Q: The target is a DUF2789 domain-containing protein: MDTSKHTFSTLFQQLGLAADSDSIEDFIVRYSPLPSEVALQDAPFWSDSQAQFLEEGLEDDSDWAEIIDELDARMRH
The starting binder is a nanobody: EVQLVESGGGVVQPGRSLRLSCAASGFTFRLYIMHWVRQAPGKGLEWIGNIMLNGNAEYNPSLKSLVTISRDDSTNTLYLQMNSLRAEDTAIYYCARQDNVLAPGVEELGSWGKGTLVTVSS

Structure prediction before any mutation:
Amino acid sequence: MDTSKHTFSTLFQQLGLAADSDSIEDFIVRYSPLPSEVALQDAPFWSDSQAQFLEEGLEDDSDWAEIIDELDARMRH
Amino acid sequence: EVQLVESGGGVVQPGRSLRLSCAASGFTFRLYIMHWVRQAPGKGLEWIGNIMLNGNAEYNPSLKSLVTISRDDSTNTLYLQMNSLRAEDTAIYYCARQDNVLAPGVEELGSWGKGTLVTVSS
């Protein structure tokens, strides 16, 4: 039972957000595009705990970094 | 300090159009989903719609044909255009900022203006 690979679904579950594919697409549409000067973890709509999770997932030797970077890329359209 | 100030309300005749404005200050307006909500006398809050960062809007299905929401990020202003006004559109109209990504009801939007009264009367 190796479930260590992270997906948008497991990322959204960690963020406390609805994690089905339709809900994930809806979130991305609602909050895109983020301006280039705003880092993903710095967007004002995150709670403090969500922002901290995203920041730690990018800065440490974290299994989350790849999927967080992918979300970031999706939010820039 | 977050401030939302609605304007443009007043007395209008049935069948006329009216545009409301919401002036925003104290926050980075272009980064927030914004909402319009109304409350008729003696009634609960009724969600009118929202507008997303990209300028696309969603509407209460019962009001969709009567209203248009827009935003001007260069002037930090949210707009509500209302057409073919009816007596039942008499209400206090509020703009609201969605403070968090989760907002399961209008009561949880977070930041609200004081409202502007629209009275539709002949």
């Amino acid at each position: 039972m190796d479930t260590s690979k992270h997906t948008f679904s497991t990322l959204f579950q960690q963020l406390g957000l609805a994690a089905d594919s339709d809900s994930i697409e809806d979130f991305i549409v609602r909050y895109s595009p983020l301006p280039s000067e705003v880092a993903l973890q710095d967007a004002p709509f995150w709670s403090d705990s969500q922002a901290q999770f995203l920041e730690e997932g990018l800065e440490d030797d974290s299994d989350w970094a790849e999927i967080i970077d992918e979300l970031d890329a999706r939010m820039r359209h | 300090e977050v401030q939302l100030v609605e304007s443009g309300g007043g007395v209008v005749q049935p069948g006329r159009s009216l545009r409301l404005s919401c002036a925003a200050s104290g926050f980075t307006f272009r980064l927030y989903i914004m909402h319009w909500v109304r409350q008729a006398p003696g009634k609960g809050l009724e969600w009118i719609g929202n507008i997303m960062l990209n300028g696309n809007a969603e509407y209460n299905p019962s009001l969709k044909s009567l209203v248009t929401i827009s935003r001007d990020d260069s002037t930090n202003t949210l707009y509500l255009q209302m057409n073919s006004l009816r007596a039942e559109d008499t209400a206090i109209y509020y703009c609201a900022r969605q403070d968090n990504v989760l907002a399961p009801g209008v009561e949880e939007l977070g930041s609200w203006g004081k409202g502007t009264l629209v009275t539709v009367s002949s």

A: Every structure and outcome here is computed, and none is measured.

Q: Numbering each chain sequentially, suppose V101F goes into the binder. What happens to binding?

A: It is predicted to weaken. In CDR3, Val101 rests against target Phe27, Tyr31 and Phe45, sharing a backbone hydrogen bond with Phe45. With phenylalanine, the binder has no reliable placement, perhaps because the rigid ring fits poorly.

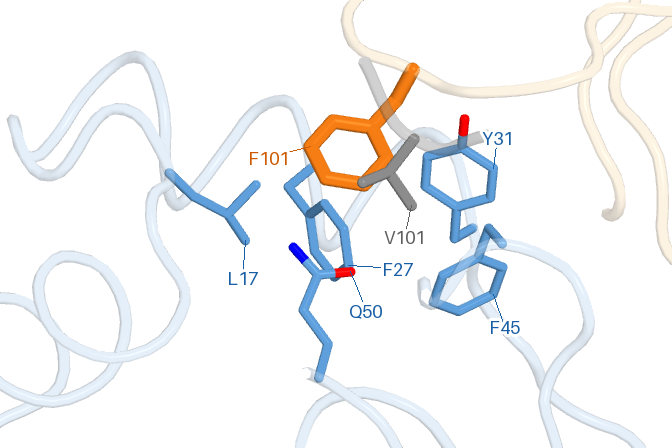
V101F near target Phe27, Tyr31 and Phe45, with the old side chain gray, the new orange and target residues blue. These views use one predicted model apiece and draw its polar contacts as dashes; a bond that most other predictions lack is treated as absent in the text.

Q: Is binding preserved in E58D/N100G?

A: No, predicted binding is reduced. Glu58 in CDR2 forms a salt bridge with target Arg30, while Asn100 in CDR3 grazes target Tyr31 and Phe45. The variant's placement is uncertain, and this step cannot separate the two swaps.

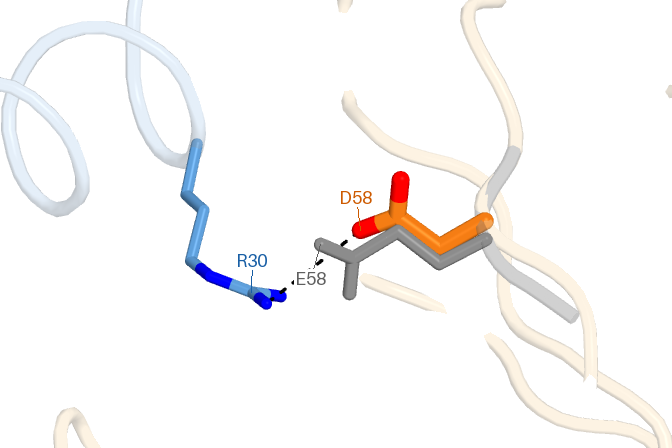
E58D beside target Arg30.

Q: Is I33V better, worse or the same as the reference, the best design so far?

A: Worse, as modelled. Ile33 in CDR1 leans on target Tyr31. Valine is one carbon smaller and may supply too little contact here, though no dependable structure confirms that.

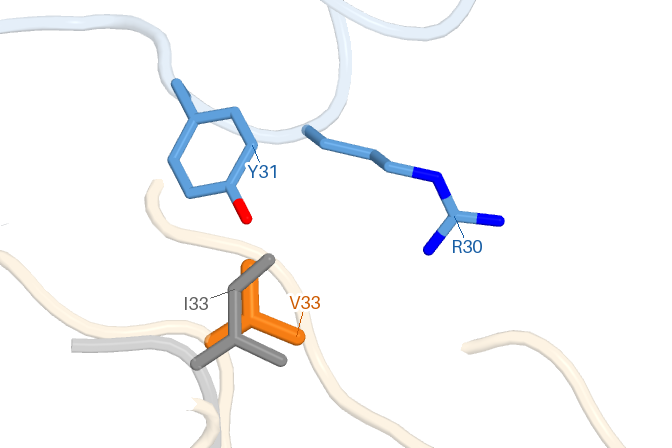
I33V beside target Arg30 and Tyr31.

Q: Would L53D make the binder better?

A: Probably not; it looks worse. Leu53 in CDR2 lies against target Tyr31. Aspartate replaces a greasy side chain with a short, charged one, and the complex becomes uncertain.

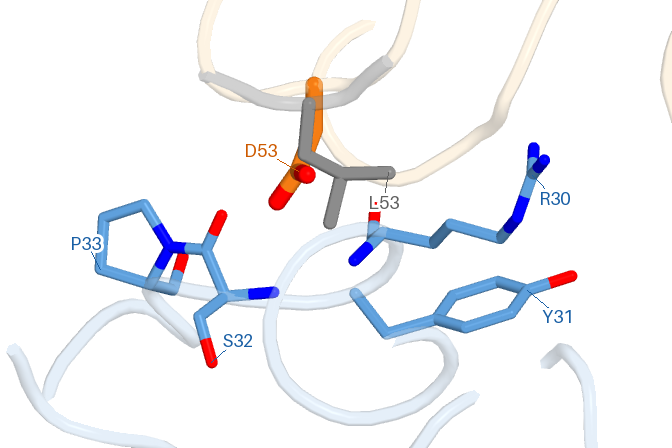
L53D laid onto the reference's pose, near target Arg30, Tyr31, Ser32 and Pro33.

Q: Is N100G a gain, a loss or neutral?

A: Neutral in prediction, so it is not kept. Asparagine's faint contacts give way to a backbone hydrogen bond with target Tyr31, while binder Val101 trades target Tyr31 for Leu17 and Trp46. This points to E58D as the likelier problem in the earlier pair.

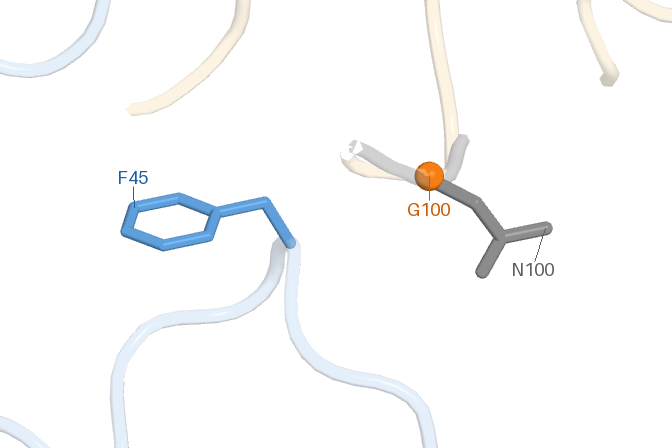
N100G beside target Phe45.

Q: Suppose L53E is introduced. What happens?

A: Predicted binding weakens, and no trustworthy arrangement emerges. Glutamate reaches farther than aspartate, but it too is probably a poor substitute for leucine against the ring of target Tyr31.

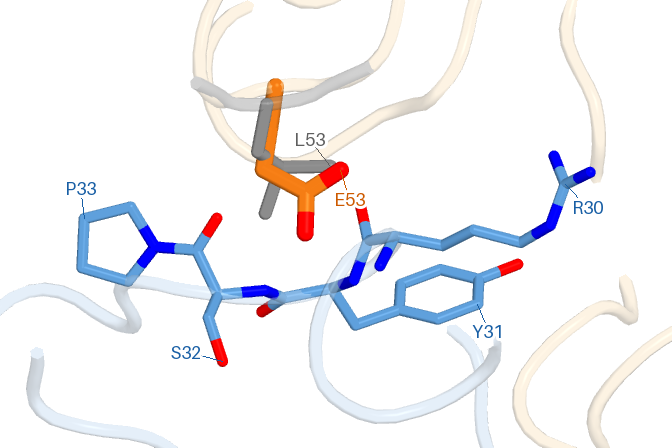
L53E laid onto the reference's pose, near target Arg30, Tyr31, Ser32 and Pro33.

Q: Does L53I preserve binding?

A: No, it is expected to fall. Isoleucine matches leucine in size and greasiness but branches nearer the backbone, and the binder again lacks a clear placement. Together, these swaps suggest that leucine's particular shape matters beside target Tyr31.

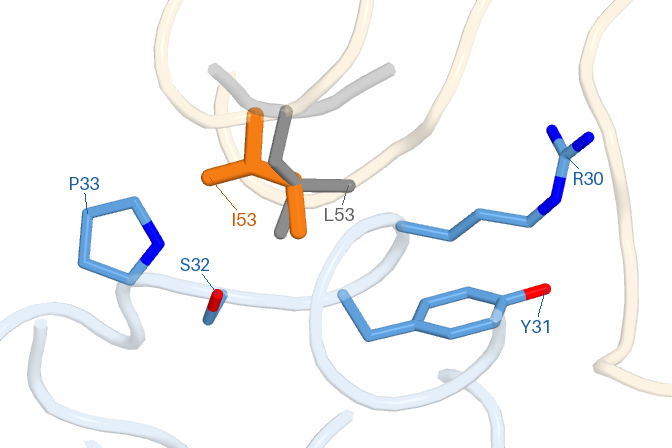
L53I near target Arg30, Tyr31, Ser32 and Pro33.

Q: How does L31F/V101L compare with the reference?

A: About the same in prediction, so the starting design stays. In CDR1, Phe31 keeps leucine's contacts with target Pro35 and Pro44 and adds Val38, Ala43 and Phe45. Binder Leu101 adds target Leu17 and Trp46 but loses the backbone bond to Phe45.

Elsewhere, binder Tyr32 switches from packing against target Pro44 to bonding with its backbone, binder Gln98 loses its hydrogen bond to target Tyr31, and binder Glu58 no longer sits near the like-charged target Asp26. Gains and losses may cancel.

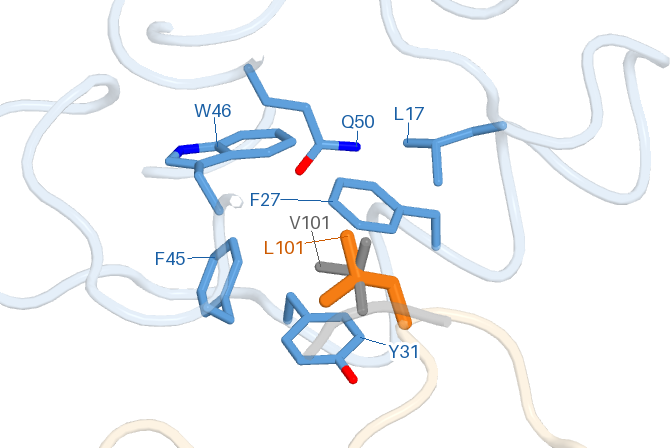
V101L among target Leu17, Phe27, Tyr31, Phe45 and Trp46.

Q: Would P104E/G105T improve the binder?

A: Yes, by a large predicted margin, and it becomes the reference. Neither CDR3 position touches the target steadily, before or after. However, binder Val101 gains target Leu17 and Trp46, and binder Leu102 moves from target Leu17 to Gln50. Replacing rigid proline and flexible glycine may reshape the loop, but the contacts don't explain so large a gain, and neither swap can be credited alone.

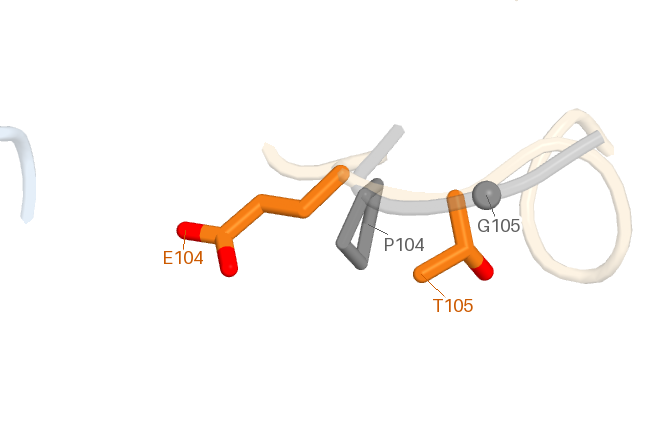
P104E/G105T, with no target residue close enough to draw.

Q: How would you label E58D on this reference: gain, loss or neutral?

A: A predicted loss. Aspartate keeps the salt bridge to target Arg30 and escapes the like charge of target Asp26, so the contacts offer no explanation. Glutamate's longer reach may give better geometry.

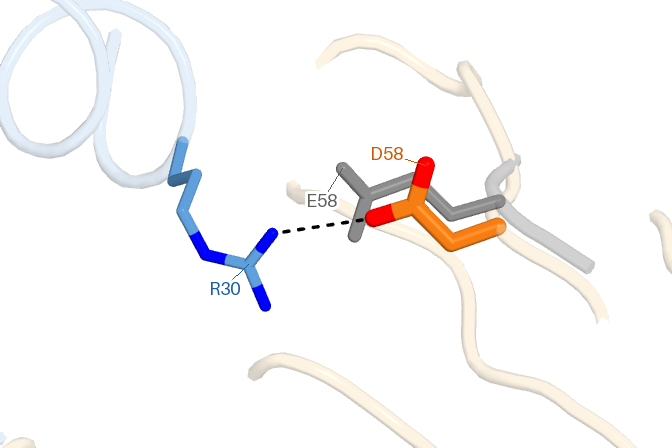
E58D beside target Arg30.

Q: Suppose M52Y is made. What happens to binding?

A: It is expected to weaken. Met52 in CDR2 rests against target Arg30. Tyrosine keeps that contact and adds a hydrogen bond, while binder Glu58 is no longer close to target Asp26. Those changes sound helpful, so the cost may lie in accommodating the bulky ring.

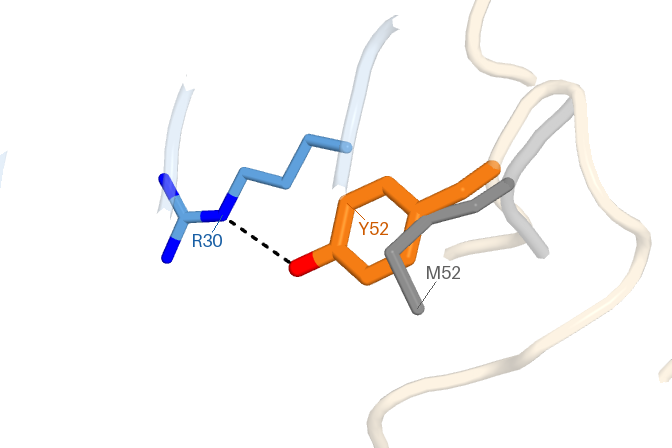
M52Y beside target Arg30.

Q: Is binding preserved with M52G?

A: Preserved and improved, as modelled, so the swap joins the reference. Glycine only brushes target Arg30, but its neighbours gain hydrogen bonds: binder Asn50 to target Arg30, binder Leu53 to that arginine backbone to backbone, and binder Asn54 to the backbone of target Val29. Removing the side chain plausibly lets CDR2 settle closer, which also fits the tyrosine result.

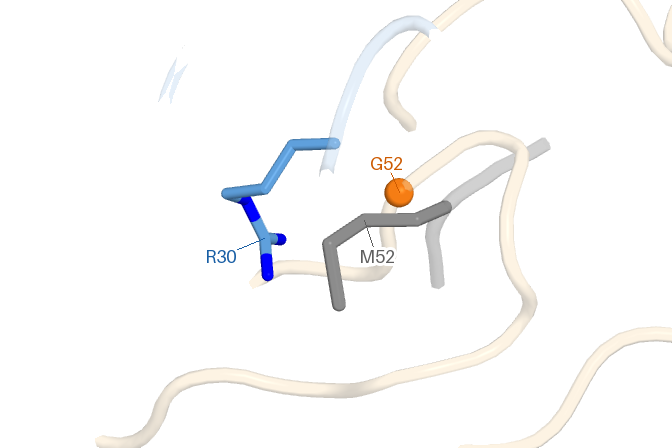
M52G beside target Arg30.

Q: Is V106I better, worse or the same?

A: Predicted to be about the same, and it is not kept. Neither side chain at this CDR3 position makes lasting contact with the target, so the extra carbon probably has little to act on.

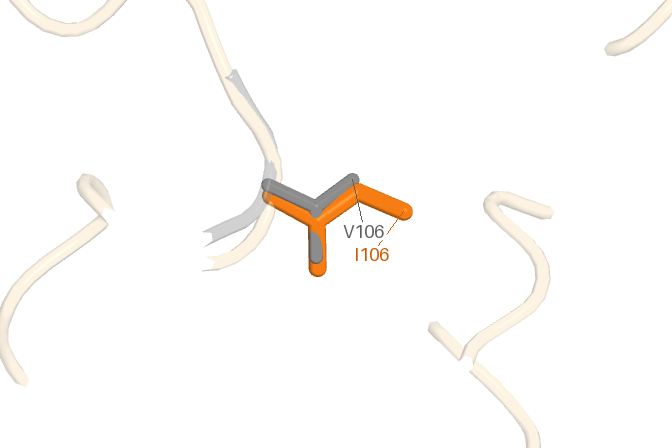
V106I, with no target residue close enough to draw.

Q: Would L31I make the binder better?

A: Probably not; it looks far worse. Both side chains touch target Pro35 and Pro44, so the contacts don't account for the drop. Branching next to the backbone may strain CDR1. Phenylalanine, which branches farther out as leucine does, is tolerated at least alongside V101L.

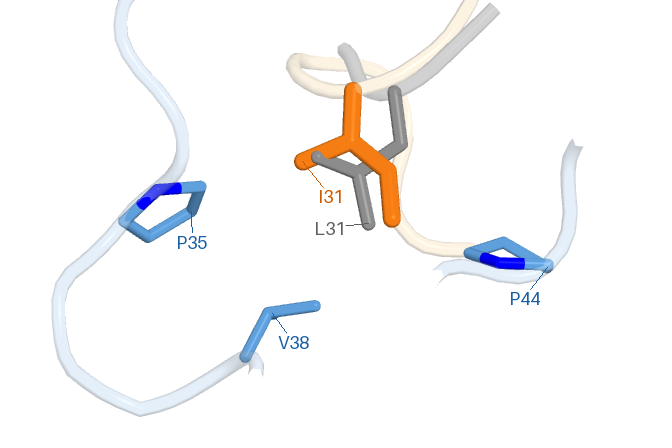
L31I near target Pro35, Val38 and Pro44.

Q: On the current reference, is I33V a gain, a loss or neutral?

A: A predicted gain, and it is carried forward. Binder Val33 keeps target Tyr31 and adds Arg30, though binder Asn54 stops packing against target Val29. The same swap hurts the starting design, so its value depends on the surrounding sequence. Perhaps the smaller side chain fits only once the neighbouring loops have shifted.

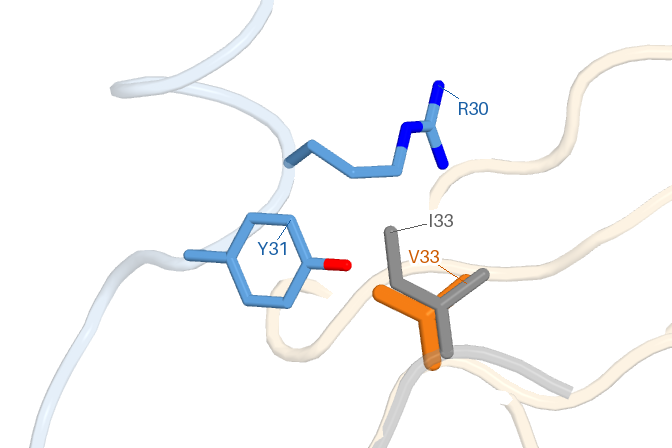
I33V beside target Arg30 and Tyr31.

Q: Suppose N50W/E58Q is introduced. What happens?

A: Predicted binding weakens sharply. In CDR2, Trp50 lies against target Arg30 without asparagine's hydrogen bond, and neutral Gln58 loses the salt bridge and has no steady contact. Depriving the arginine of polar partners is a likely cause, though neither swap is tested alone.

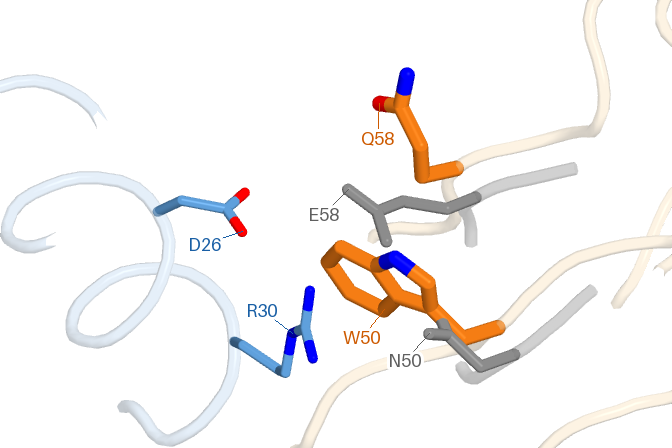
N50W/E58Q near target Asp26 and Arg30.

Q: Which design is best overall?

A: The one carrying I33V/M52G/P104E/G105T, which has a confidently modelled interface and is predicted to bind far better than the start: EVQLVESGGGVVQPGRSLRLSCAASGFTFRLYVMHWVRQAPGKGLEWIGNIGLNGNAEYNPSLKSLVTISRDDSTNTLYLQMNSLRAEDTAIYYCARQDNVLAETVEELGSWGKGTLVTVSS

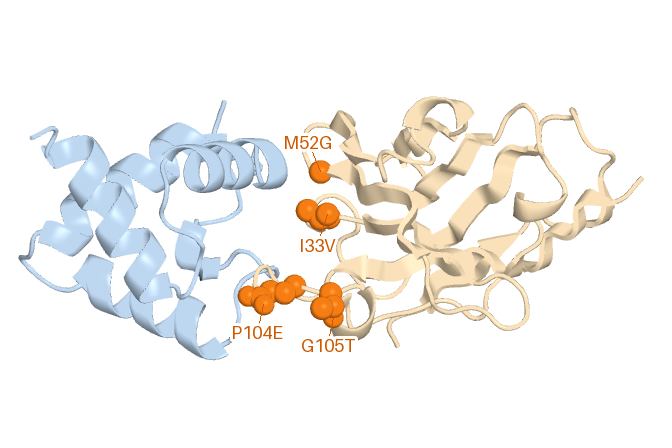
The final complex, with the target pale blue, the binder pale orange and the side chains changed by I33V/M52G/P104E/G105T as orange spheres.

Q: What does this target want from a binder?

A: Around target Arg30, the predictions favor polar partners and room: binder Glu58 for the salt bridge, Asn50 for a hydrogen bond, and Gly52, which seems to let CDR2 reach the target's backbone. Target Tyr31 is met by binder Leu53, a hydrogen bond from Gln98 and, with the other kept swaps present, the small hydrophobic Val33.

They also favor compact binder Val101 against target Leu17, Phe27, Tyr31, Phe45 and Trp46, with binder Glu104 and Thr105 together apparently helping indirectly. Binder Leu31 covers target Pro35 and Pro44, and the binder's own Arg30, never varied, pairs with target Glu37.

In the binder, they disfavor tyrosine at 52, phenylalanine at 101, acids at 53, aspartate at 58, and isoleucine in place of leucine at 31 or 53. Neither a conservative swap nor an added contact is reliably helpful.